Reshaping a minibinder against a bacterial ferritin

The binder covers a mostly helical surface of ferritin, an iron-storage protein, here from the Bacteroidota/Chlorobiota group. On this surface a patch of aromatic side chains lies beside a stretch of amides and charged residues. The binder is 66 residues long and meets it with two helices.

Target: MINKRVEAAVNEQIKREEHSSRLYLAMASWCEVTGFPGAAAFLYAQAEEERMHMLKFVHYLNDRNGHALMSALDMPNPEYKSLKDVFEQVMKHEEYITASINELYGVSFEEKDFTTGNFLQWFINEQIEEESTMRGILDKLNLAGDGQSGGLFHIDKELTTIATARANASTTAQ

Starting binder: RRRRSRRTRAIAYFLLSLFERGLKREIRKYERLAKKSGDSEYIEIVEDLKYTLKNTRRTKKRVKSR

Predicted starting complex, target first:
């Protein structure tokens, strides 16, 4: 049976992960309307991945005889200055989520909940990958911002490729 | 931004190190209980904790190398 403090912290993370999904969906829609279909495809896929992360926490909590709570969510930021601005905010958000996972890991240790700590290690590894991916994209956008206008088109085509690769990997993991 | 990322990874590494020490203590406890009683339930607990310890060490390595 899961400790009440750990249960509350997991429920807060469920809220954060669901917000991540909505944020990336809002960004994807902005990219689509603004003429970045590759970035849109990438962020639509990311929104679905974050929803799966949220559900992973929900199922874990249910398996520990906890009660998963669906909290109210604020409207994500609907406006961005540029594609670079979108990915700057993505990177900032992923750093926030990493910090929140670290906080939850700390709670699991303090409560001697080694089962929760073990469960969270998947997310620690996932955040390393998420931050690495987003940093790589942002680095390319920073270079393109100083270069020719065709740089954004090339990066957008690359984002389509990344989105396709993620879809294929997800299919094989079923 | 770079400094914040370094701090976040340092915090994760520190927390994983604390968790590793706690796991080692629990493993020693249940190894003693298994030896004393011969109960296979304690052996199974040790195996699960050792698996968690392996995962913890792998995650520490990954956090450190980034």
């Amino acid at each position: 049976m899961i400790n009440k403090r750990v249960e509350a912290a997991v429920n807060e993370q469920i809220k954060r992960e669901e917000h991540s999904s909505r944020l990336y969906l809002a960004m994807a829609s902005w990219c689509e309307v603004t003429g970045f279909p590759g970035a849109a495809a990438f962020l639509y896929a990311q929104a679905e991945e974050e929803r799966m992360h949220m559900l992973k926490f929900v199922h874990y909590l249910n398996d520990r005889n906890g009660h998963a709570l669906m909290s109210a969510l604020d409207m994500p930021n609907p406006e961005y200055k540029s594609l670079k601005d979108v990915f700057e905010q993505v990177m900032k958000h992923e750093e926030y989520i990493t910090a929140s996972i670290n906080e939850l890991y700390g709670v699991s240790f303090e409560e001697k909940d080694f089962t929760t700590g073990n469960f969270l290690q998947w997310f620690i590894n996932e955040q390393i990958e998420e931050e690495s991916t987003m940093r790589g994209i942002l680095d390319k956008l920073n270079l393109a911002g100083d270069g020719q206008s065709g740089g954004l088109f090339h990066i957008d085509k690359e984002l389509t490729t990344i989105a396709t690769a993620r879809a294929n990997a997800s299919t094989t993991a079923q | 931004r770079r400094r914040r990322s370094r701090r976040t990874r340092a915090i994760a590494y520190f927390l994983l190190s604390l968790f590793e020490r706690g796991l080692k203590r629990e493993i020693r406890k249940y190894e003693r209980l298994a030896k004393k009683s011969g109960d296979s339930e304690y052996i199974e607990i040790v195996e699960d904790l050792k698996y968690t310890l392996k995962n913890t060490r792998r995650t520490k390595k990954r956090v450190k190398s980034r």

All structures here are computed, and so is every verdict on whether a change strengthens binding, weakens it or leaves it alone; nothing is measured. Each step alters the running best, initially the starting binder, and is compared with it. Changes are always in the binder, and the residues they touch belong to the target.

Step 1. Thr59, in the binder's second helix, hydrogen-bonds to the target's Gln121 and Asn125 and rests against Ile124. What does T59I do? Result: The modelled interface deteriorates, and the change is dropped. The variant cannot be placed on the target with confidence. Isoleucine keeps threonine's branched shape but lacks its hydroxyl, so the loss of hydrogen bonding is a likely cause.

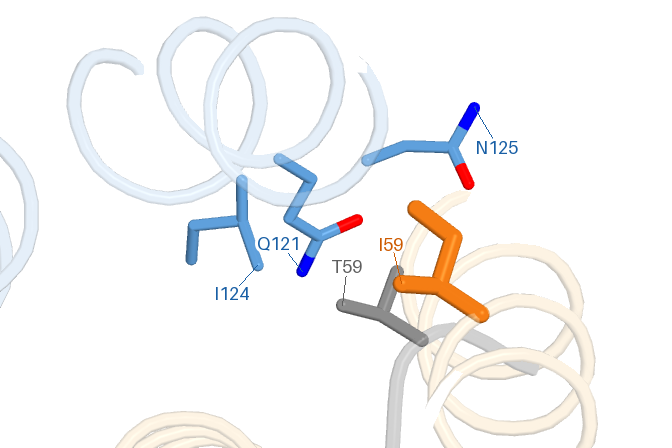
T59I beside the target's Gln121, Ile124 and Asn125, with the old side chain gray, the new one orange and target residues blue. In every panel, a dashed line is a polar contact in that particular model; the description keeps to bonds found in a majority of the models.

Step 2. T59R alters the same threonine, while R66S replaces the binder's last residue, which touches Ile128 and lies near the similarly charged Arg135. How does the pair fare? Result: It scores below the running best and yields no reliable binding arrangement. Arginine may be too long for the place threonine fills, though losing Arg66 could also contribute.

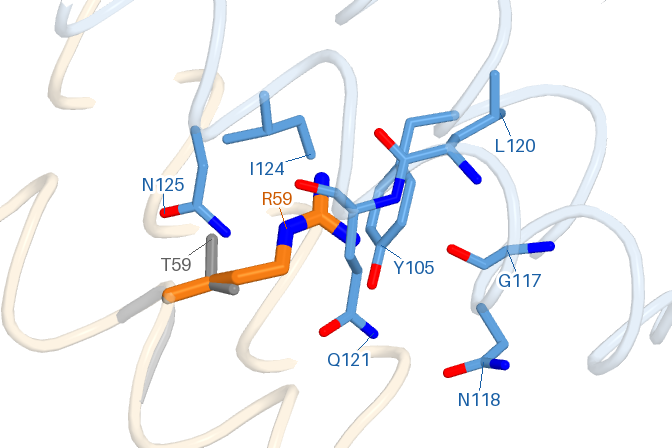
T59R, overlaid on the earlier design's pose, near the target's Gln121, Ile124 and Asn125.

Step 3. Asn55, in the second helix, only grazes the target's Asn118 and Gln121. What follows from N55L? Result: The change is predicted to destabilize the complex, whose geometry becomes uncertain. Such faint contacts explain little, but a purely hydrocarbon side chain may be ill suited to these amide neighbours.

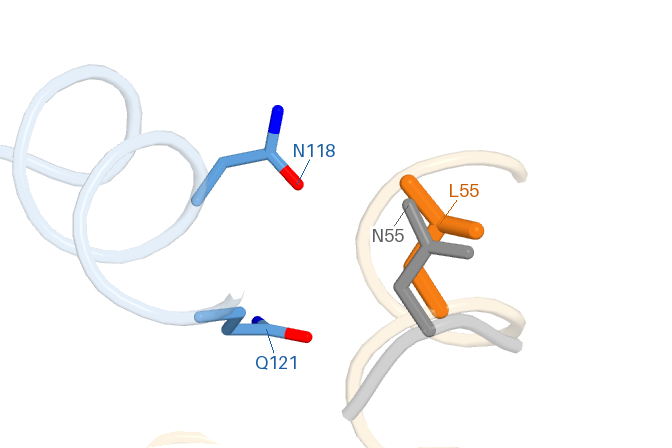
N55L with the target's Asn118 and Gln121.

Step 4. Leu16, in the first helix, lies against the target's Tyr105, and Arg66 against Ile128. What is the effect of L16Q with R66N? Result: The pair is predicted to be damaging, and no dependable placement emerges. Polar glutamine probably covers the tyrosine ring less well than leucine, but its effect cannot be separated from that of shortening residue 66.

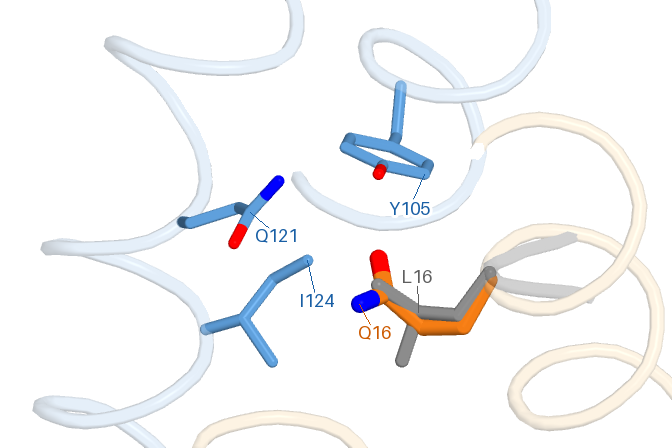
L16Q, superimposed on the earlier design's pose, with the target's Tyr105, Gln121 and Ile124.

Step 5. L16Y puts an aromatic ring in place of the leucine that touches Tyr105. How does the complex respond? Result: The modelled interface deteriorates, leaving the binder's position in doubt. Aromatic rings can pair well, but this site seems to prefer leucine's smaller, wholly nonpolar shape.

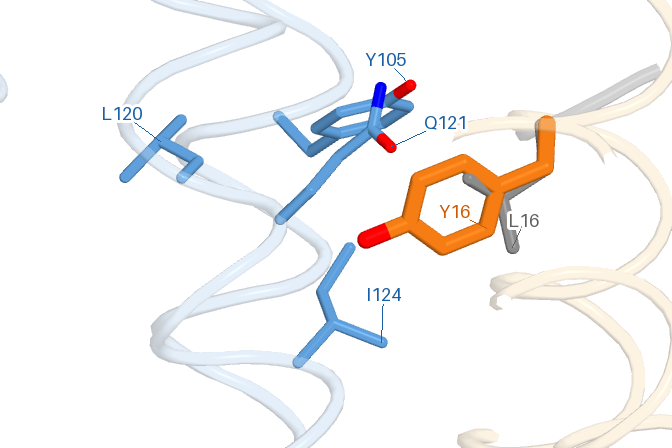
L16Y, laid over the earlier design's pose, near the target's Tyr105, Leu120, Gln121 and Ile124.

Step 6. Phe19, in the first helix, nestles among the target's Tyr105, Phe109, Phe114 and Gly117, while Asn55 skims Asn118 and Gln121. What do F19A and N55S do together? Result: The variant scores below the running best, with no trustworthy model of the complex. Alanine would leave much of the aromatic patch uncovered, a plausible cause, although serine may share the blame.

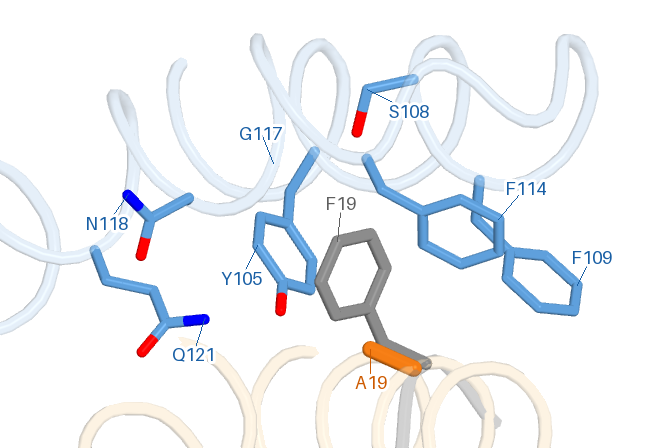
F19A, shown on the earlier design's pose, among the target's Tyr105, Phe109, Phe114 and Gly117.

Step 7. Early in the first helix, Thr8 touches the target's Thr98 and shares a backbone hydrogen bond with Asn102, while Arg9 makes no lasting contact. How do T8N and R9Q fare? Result: The modelled interface improves greatly, and the variant becomes the running best. Asn8 keeps the old contacts, reaches Ala99 and hydrogen-bonds to the backbone of Glu95, which the binder's Arg4 now also touches. Gln9 stays off the target. The new contacts suggest that the amide at position 8 secures this end of the helix, but neither change is tested alone.

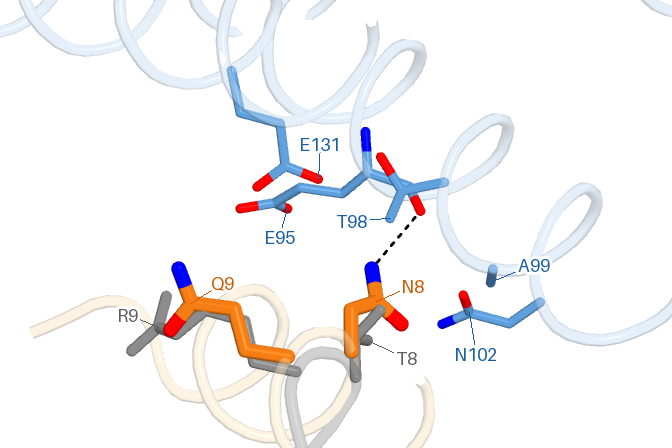
T8N and R9Q with the target's Glu95, Thr98, Ala99 and Asn102.

Step 8. Leu23 and Glu26, further along the first helix, both lean on the target's Phe114. What happens with L23V and E26W? Result: The pair is predicted to be highly damaging, and the binder has no convincing placement. Valine may fall short of the ring, tryptophan may crowd it, or both.

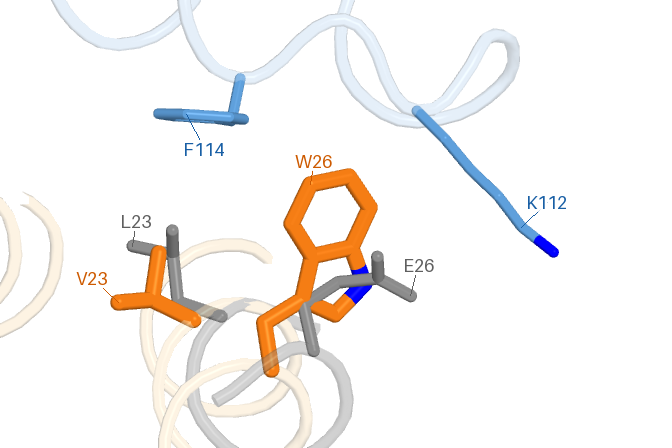
L23V and E26W near the target's Lys112 and Phe114.

Step 9. Ile11, in the first helix, contacts the target's Asn102, and Glu26 contacts Phe114. What comes of I11L with E26Y? Result: This variant scores far below the running best, and how it would sit is unclear. A second aromatic replacement hints that position 26 is poorly suited to a ring, though the altered branching at position 11 could matter too.

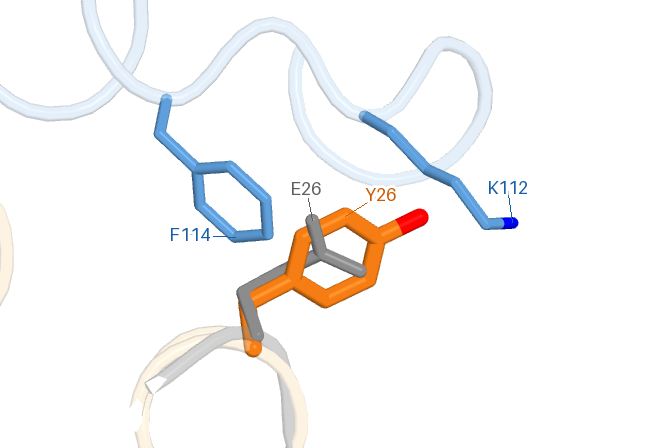
E26Y beside the target's Lys112 and Phe114.

Step 10. Gly22, in the first helix, has only a glancing contact with the target's Phe114. What is the effect of G22V? Result: It is predicted to destabilize the complex severely. Val22 reaches Phe109 and Phe114, but the binder's Leu23 loses Phe114, and Asn55 loses a hydrogen bond it makes to Asn118 in the running best. The added side chain probably acts as a wedge where glycine allows a close approach.

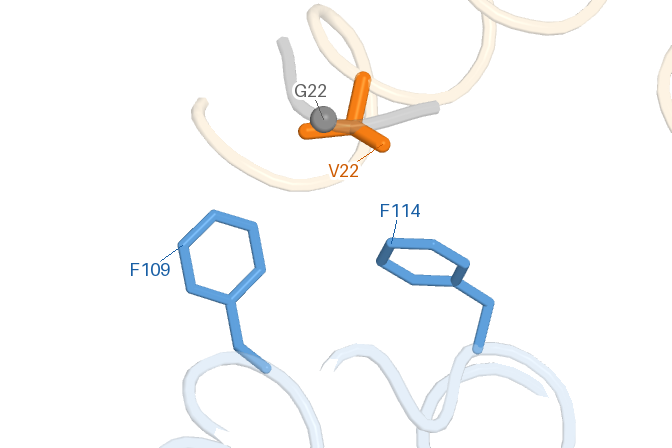
G22V with the target's Phe109 and Phe114.

Step 11. Leu16 now touches the target's Gln121 as well as Tyr105, and Phe19 sits in the aromatic patch. How do L16K and F19M fare? Result: The modelled interface deteriorates sharply, and no arrangement is predicted with assurance. Lysine brings charge to a largely nonpolar contact, and methionine lacks phenylalanine's broad, rigid face; either could be responsible.

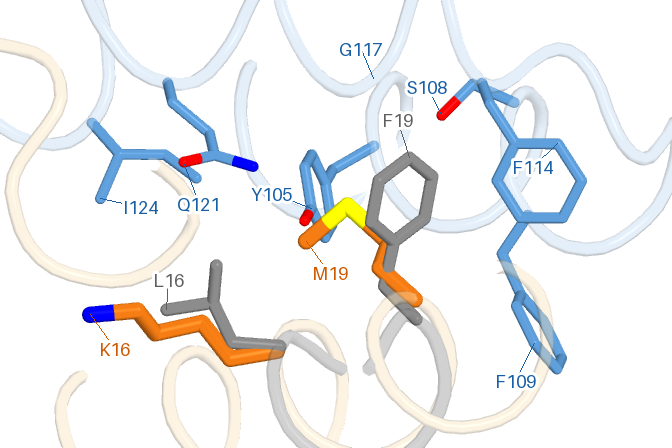
L16K and F19M, overlaid on the earlier design's pose, with the target's Tyr105, Phe109, Phe114 and Gln121.

Step 12. Thr52, in the second helix, rests against the target's Asn118. What does T52I do? Result: The change is predicted to be advantageous and joins the running best. Ile52 keeps Asn118 and also reaches Phe114, probably extending the nonpolar cover over that ring. The same substitution scores below its parent at position 59, where the threonine hydrogen-bonds to the target; Thr52 has no such bond to give up.

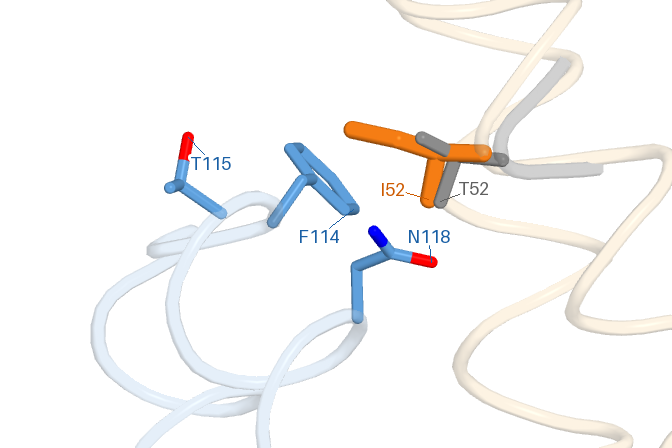
T52I beside the target's Phe114, Thr115 and Asn118.

Step 13. Glu26 touches the target's Phe114, and Asn55 hydrogen-bonds to Asn118. What follows from E26M with N55H? Result: The variant scores well below the running best. Met26 still touches Phe114, and His55 keeps the hydrogen bond while adding contact with Gln121. With the old contacts intact, they offer no explanation for so large a drop.

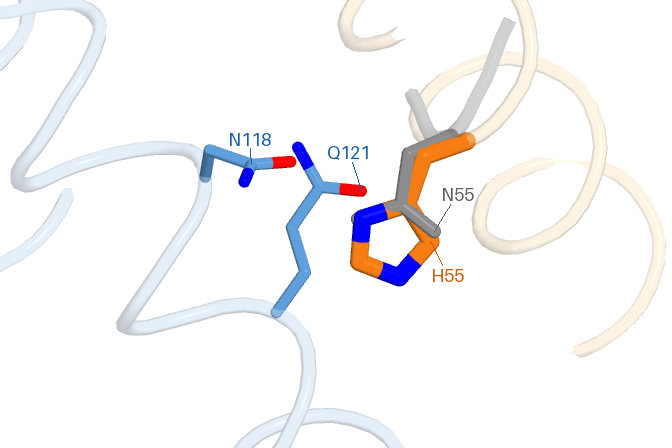
N55H with the target's Asn118 and Gln121.

Step 14. E26M again replaces the glutamate on Phe114, this time with V63T, whose valine in the second helix just brushes Ile124 and Ile128. How does this pairing do? Result: It is predicted to destabilize the complex. Both new residues keep the old contacts, and the binder's Arg2 gains a salt bridge to Asp139, so the cause is not evident. As the change shared with step 13, E26M is suspect, but it is never isolated.

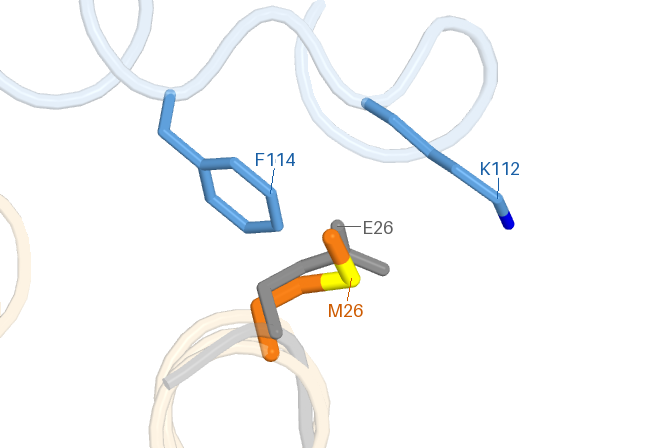
E26M near the target's Lys112 and Phe114.

Step 15. Asn8 hydrogen-bonds to the backbone of the target's Glu95, touches Thr98 and Ala99, and shares a backbone hydrogen bond with Asn102. What is the effect of N8Y? Result: The modelled interface deteriorates markedly. Tyr8 touches the same residues but lacks the bond to Glu95. Elsewhere in the binder, Arg4 loses Glu95, Ser5 its hydrogen bond to Glu131, and Leu15 its contact with Gly106. The ring likely displaces a helix that the compact amide holds close.

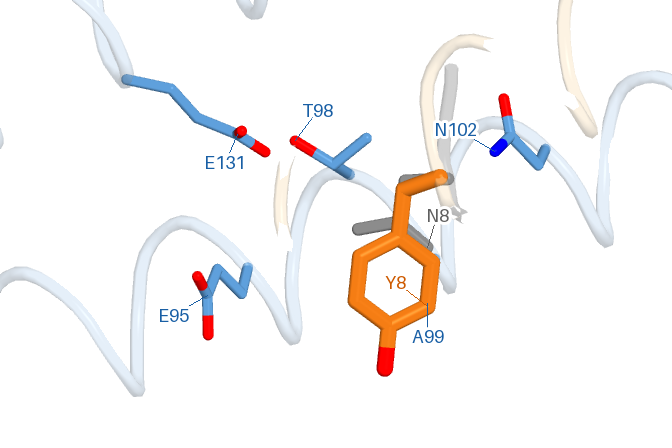
N8Y with the target's Glu95, Thr98, Ala99, Asn102 and Glu131.

Step 16. Gly22 lies just within reach of the target's Phe114, while Thr59 hydrogen-bonds to Gln121 and touches Ile124. How do G22Q and T59H fare? Result: They are predicted to be very damaging. Gln22 meets Phe109 and Phe114 and hydrogen-bonds to the Phe109 backbone; His59 bonds to Asn125 instead of Gln121 and leaves Ile124. New contacts appear elsewhere, including a salt bridge from the binder's Glu26 to Lys112, but Asn8 loses Glu95 and Ala99, and Ser5 loses Glu131. The larger side chains may shift the whole binder, trading well-fitted contacts for poorer ones.

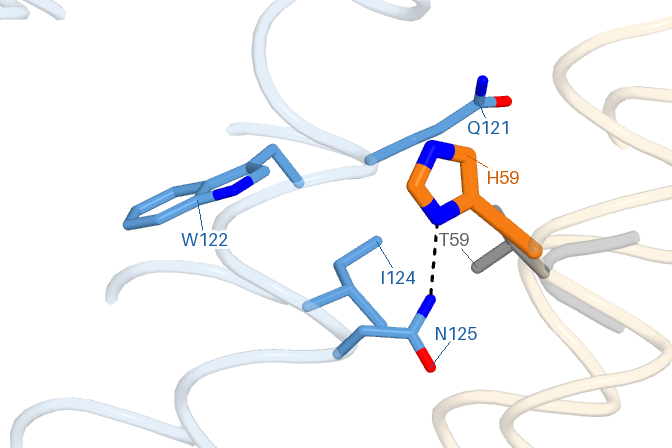
T59H among the target's Gln121, Trp122, Ile124 and Asn125.

Step 17. Arg4, in the first helix, forms a salt bridge with the target's Glu95, and Leu49, in the second, touches Phe114. What happens with R4E and L49A? Result: The pair is predicted to be tolerated, scoring about level with the running best, which is retained. Glu4 still touches Glu95 without the salt bridge, and Ala49 no longer reaches the target. Both lost interactions seem dispensable, perhaps because they lie at the rim.

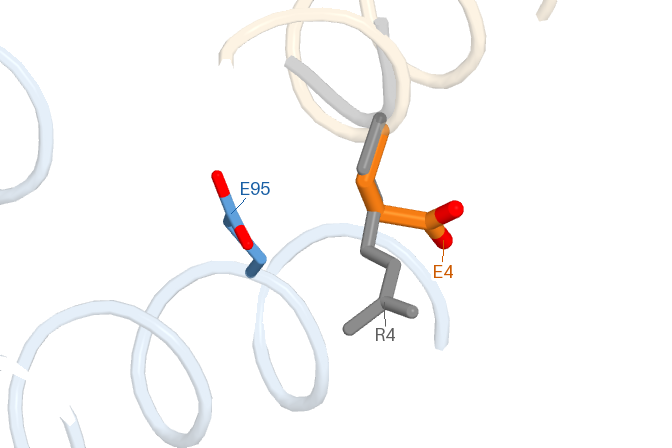
R4E beside the target's Glu95.

Step 18. In the loop that begins the binder, Arg1 has no persistent target contact, and Arg2 lies against the target's positively charged Arg135. What do R1M and R2T do? Result: They are predicted to stabilize the complex and are kept. Thr2 touches and hydrogen-bonds to Glu95, while Met1 stays clear of the target. Exchanging a repulsion for a hydrogen bond is a likely reason, though the two changes are not separated.

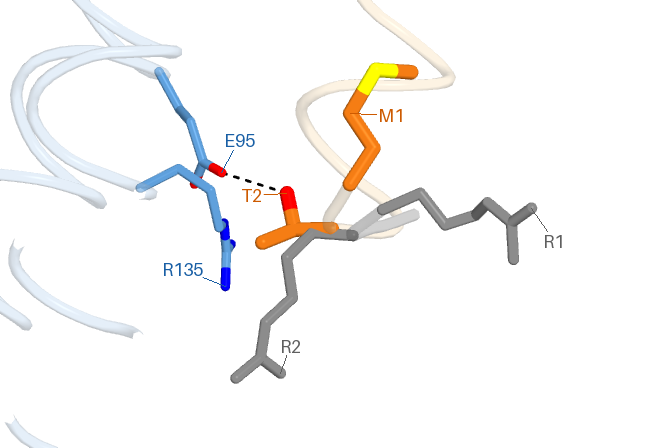
R1M and R2T with the target's Glu95 and Arg135.

The best design overall is that of step 18, carrying R1M, R2T, T8N, R9Q and T52I. It scores far above the starting binder, and its interface is modelled with confidence.

Final binder: MTRRSRRNQAIAYFLLSLFERGLKREIRKYERLAKKSGDSEYIEIVEDLKYILKNTRRTKKRVKSR

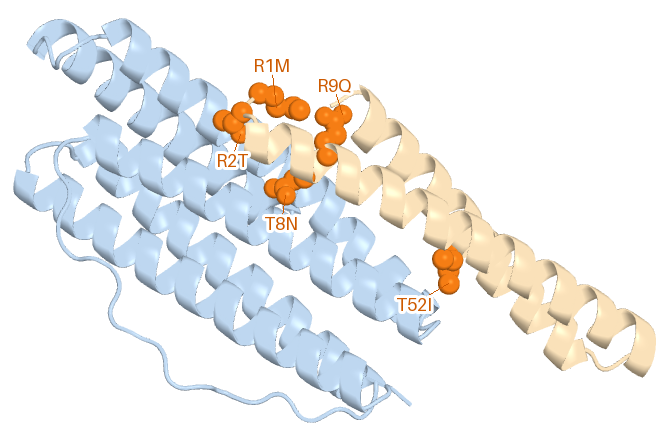
The whole final complex, with the target pale blue, the binder pale orange and the side chains that differ from the start as orange spheres.

The predictions favor a binder that covers the target's aromatic patch of Tyr105, Phe109 and Phe114 with closely fitted, mostly nonpolar side chains. Phe19 sits at the centre, with Leu15, Leu16, Leu18, Leu23 and Ile52 around it, and glycine at position 22 leaves room for close approach. Glu26 is worth keeping at the edge, although its replacements are only tested alongside other changes.

Around the patch, the predictions favor compact polar residues in the binder: Thr2, Ser5 and Asn8 toward the target's Glu95, Asn55 toward Asn118, and Thr56 and Thr59 toward Gln121. Positions 4 and 49 appear more forgiving. The models argue against added bulk at positions 8, 22 and 59, against trading the polar groups at 55 and 59 for hydrocarbon, and against replacing Leu16 or Phe19. More tentatively, they favor keeping the binder's positive charge away from the target's Arg135.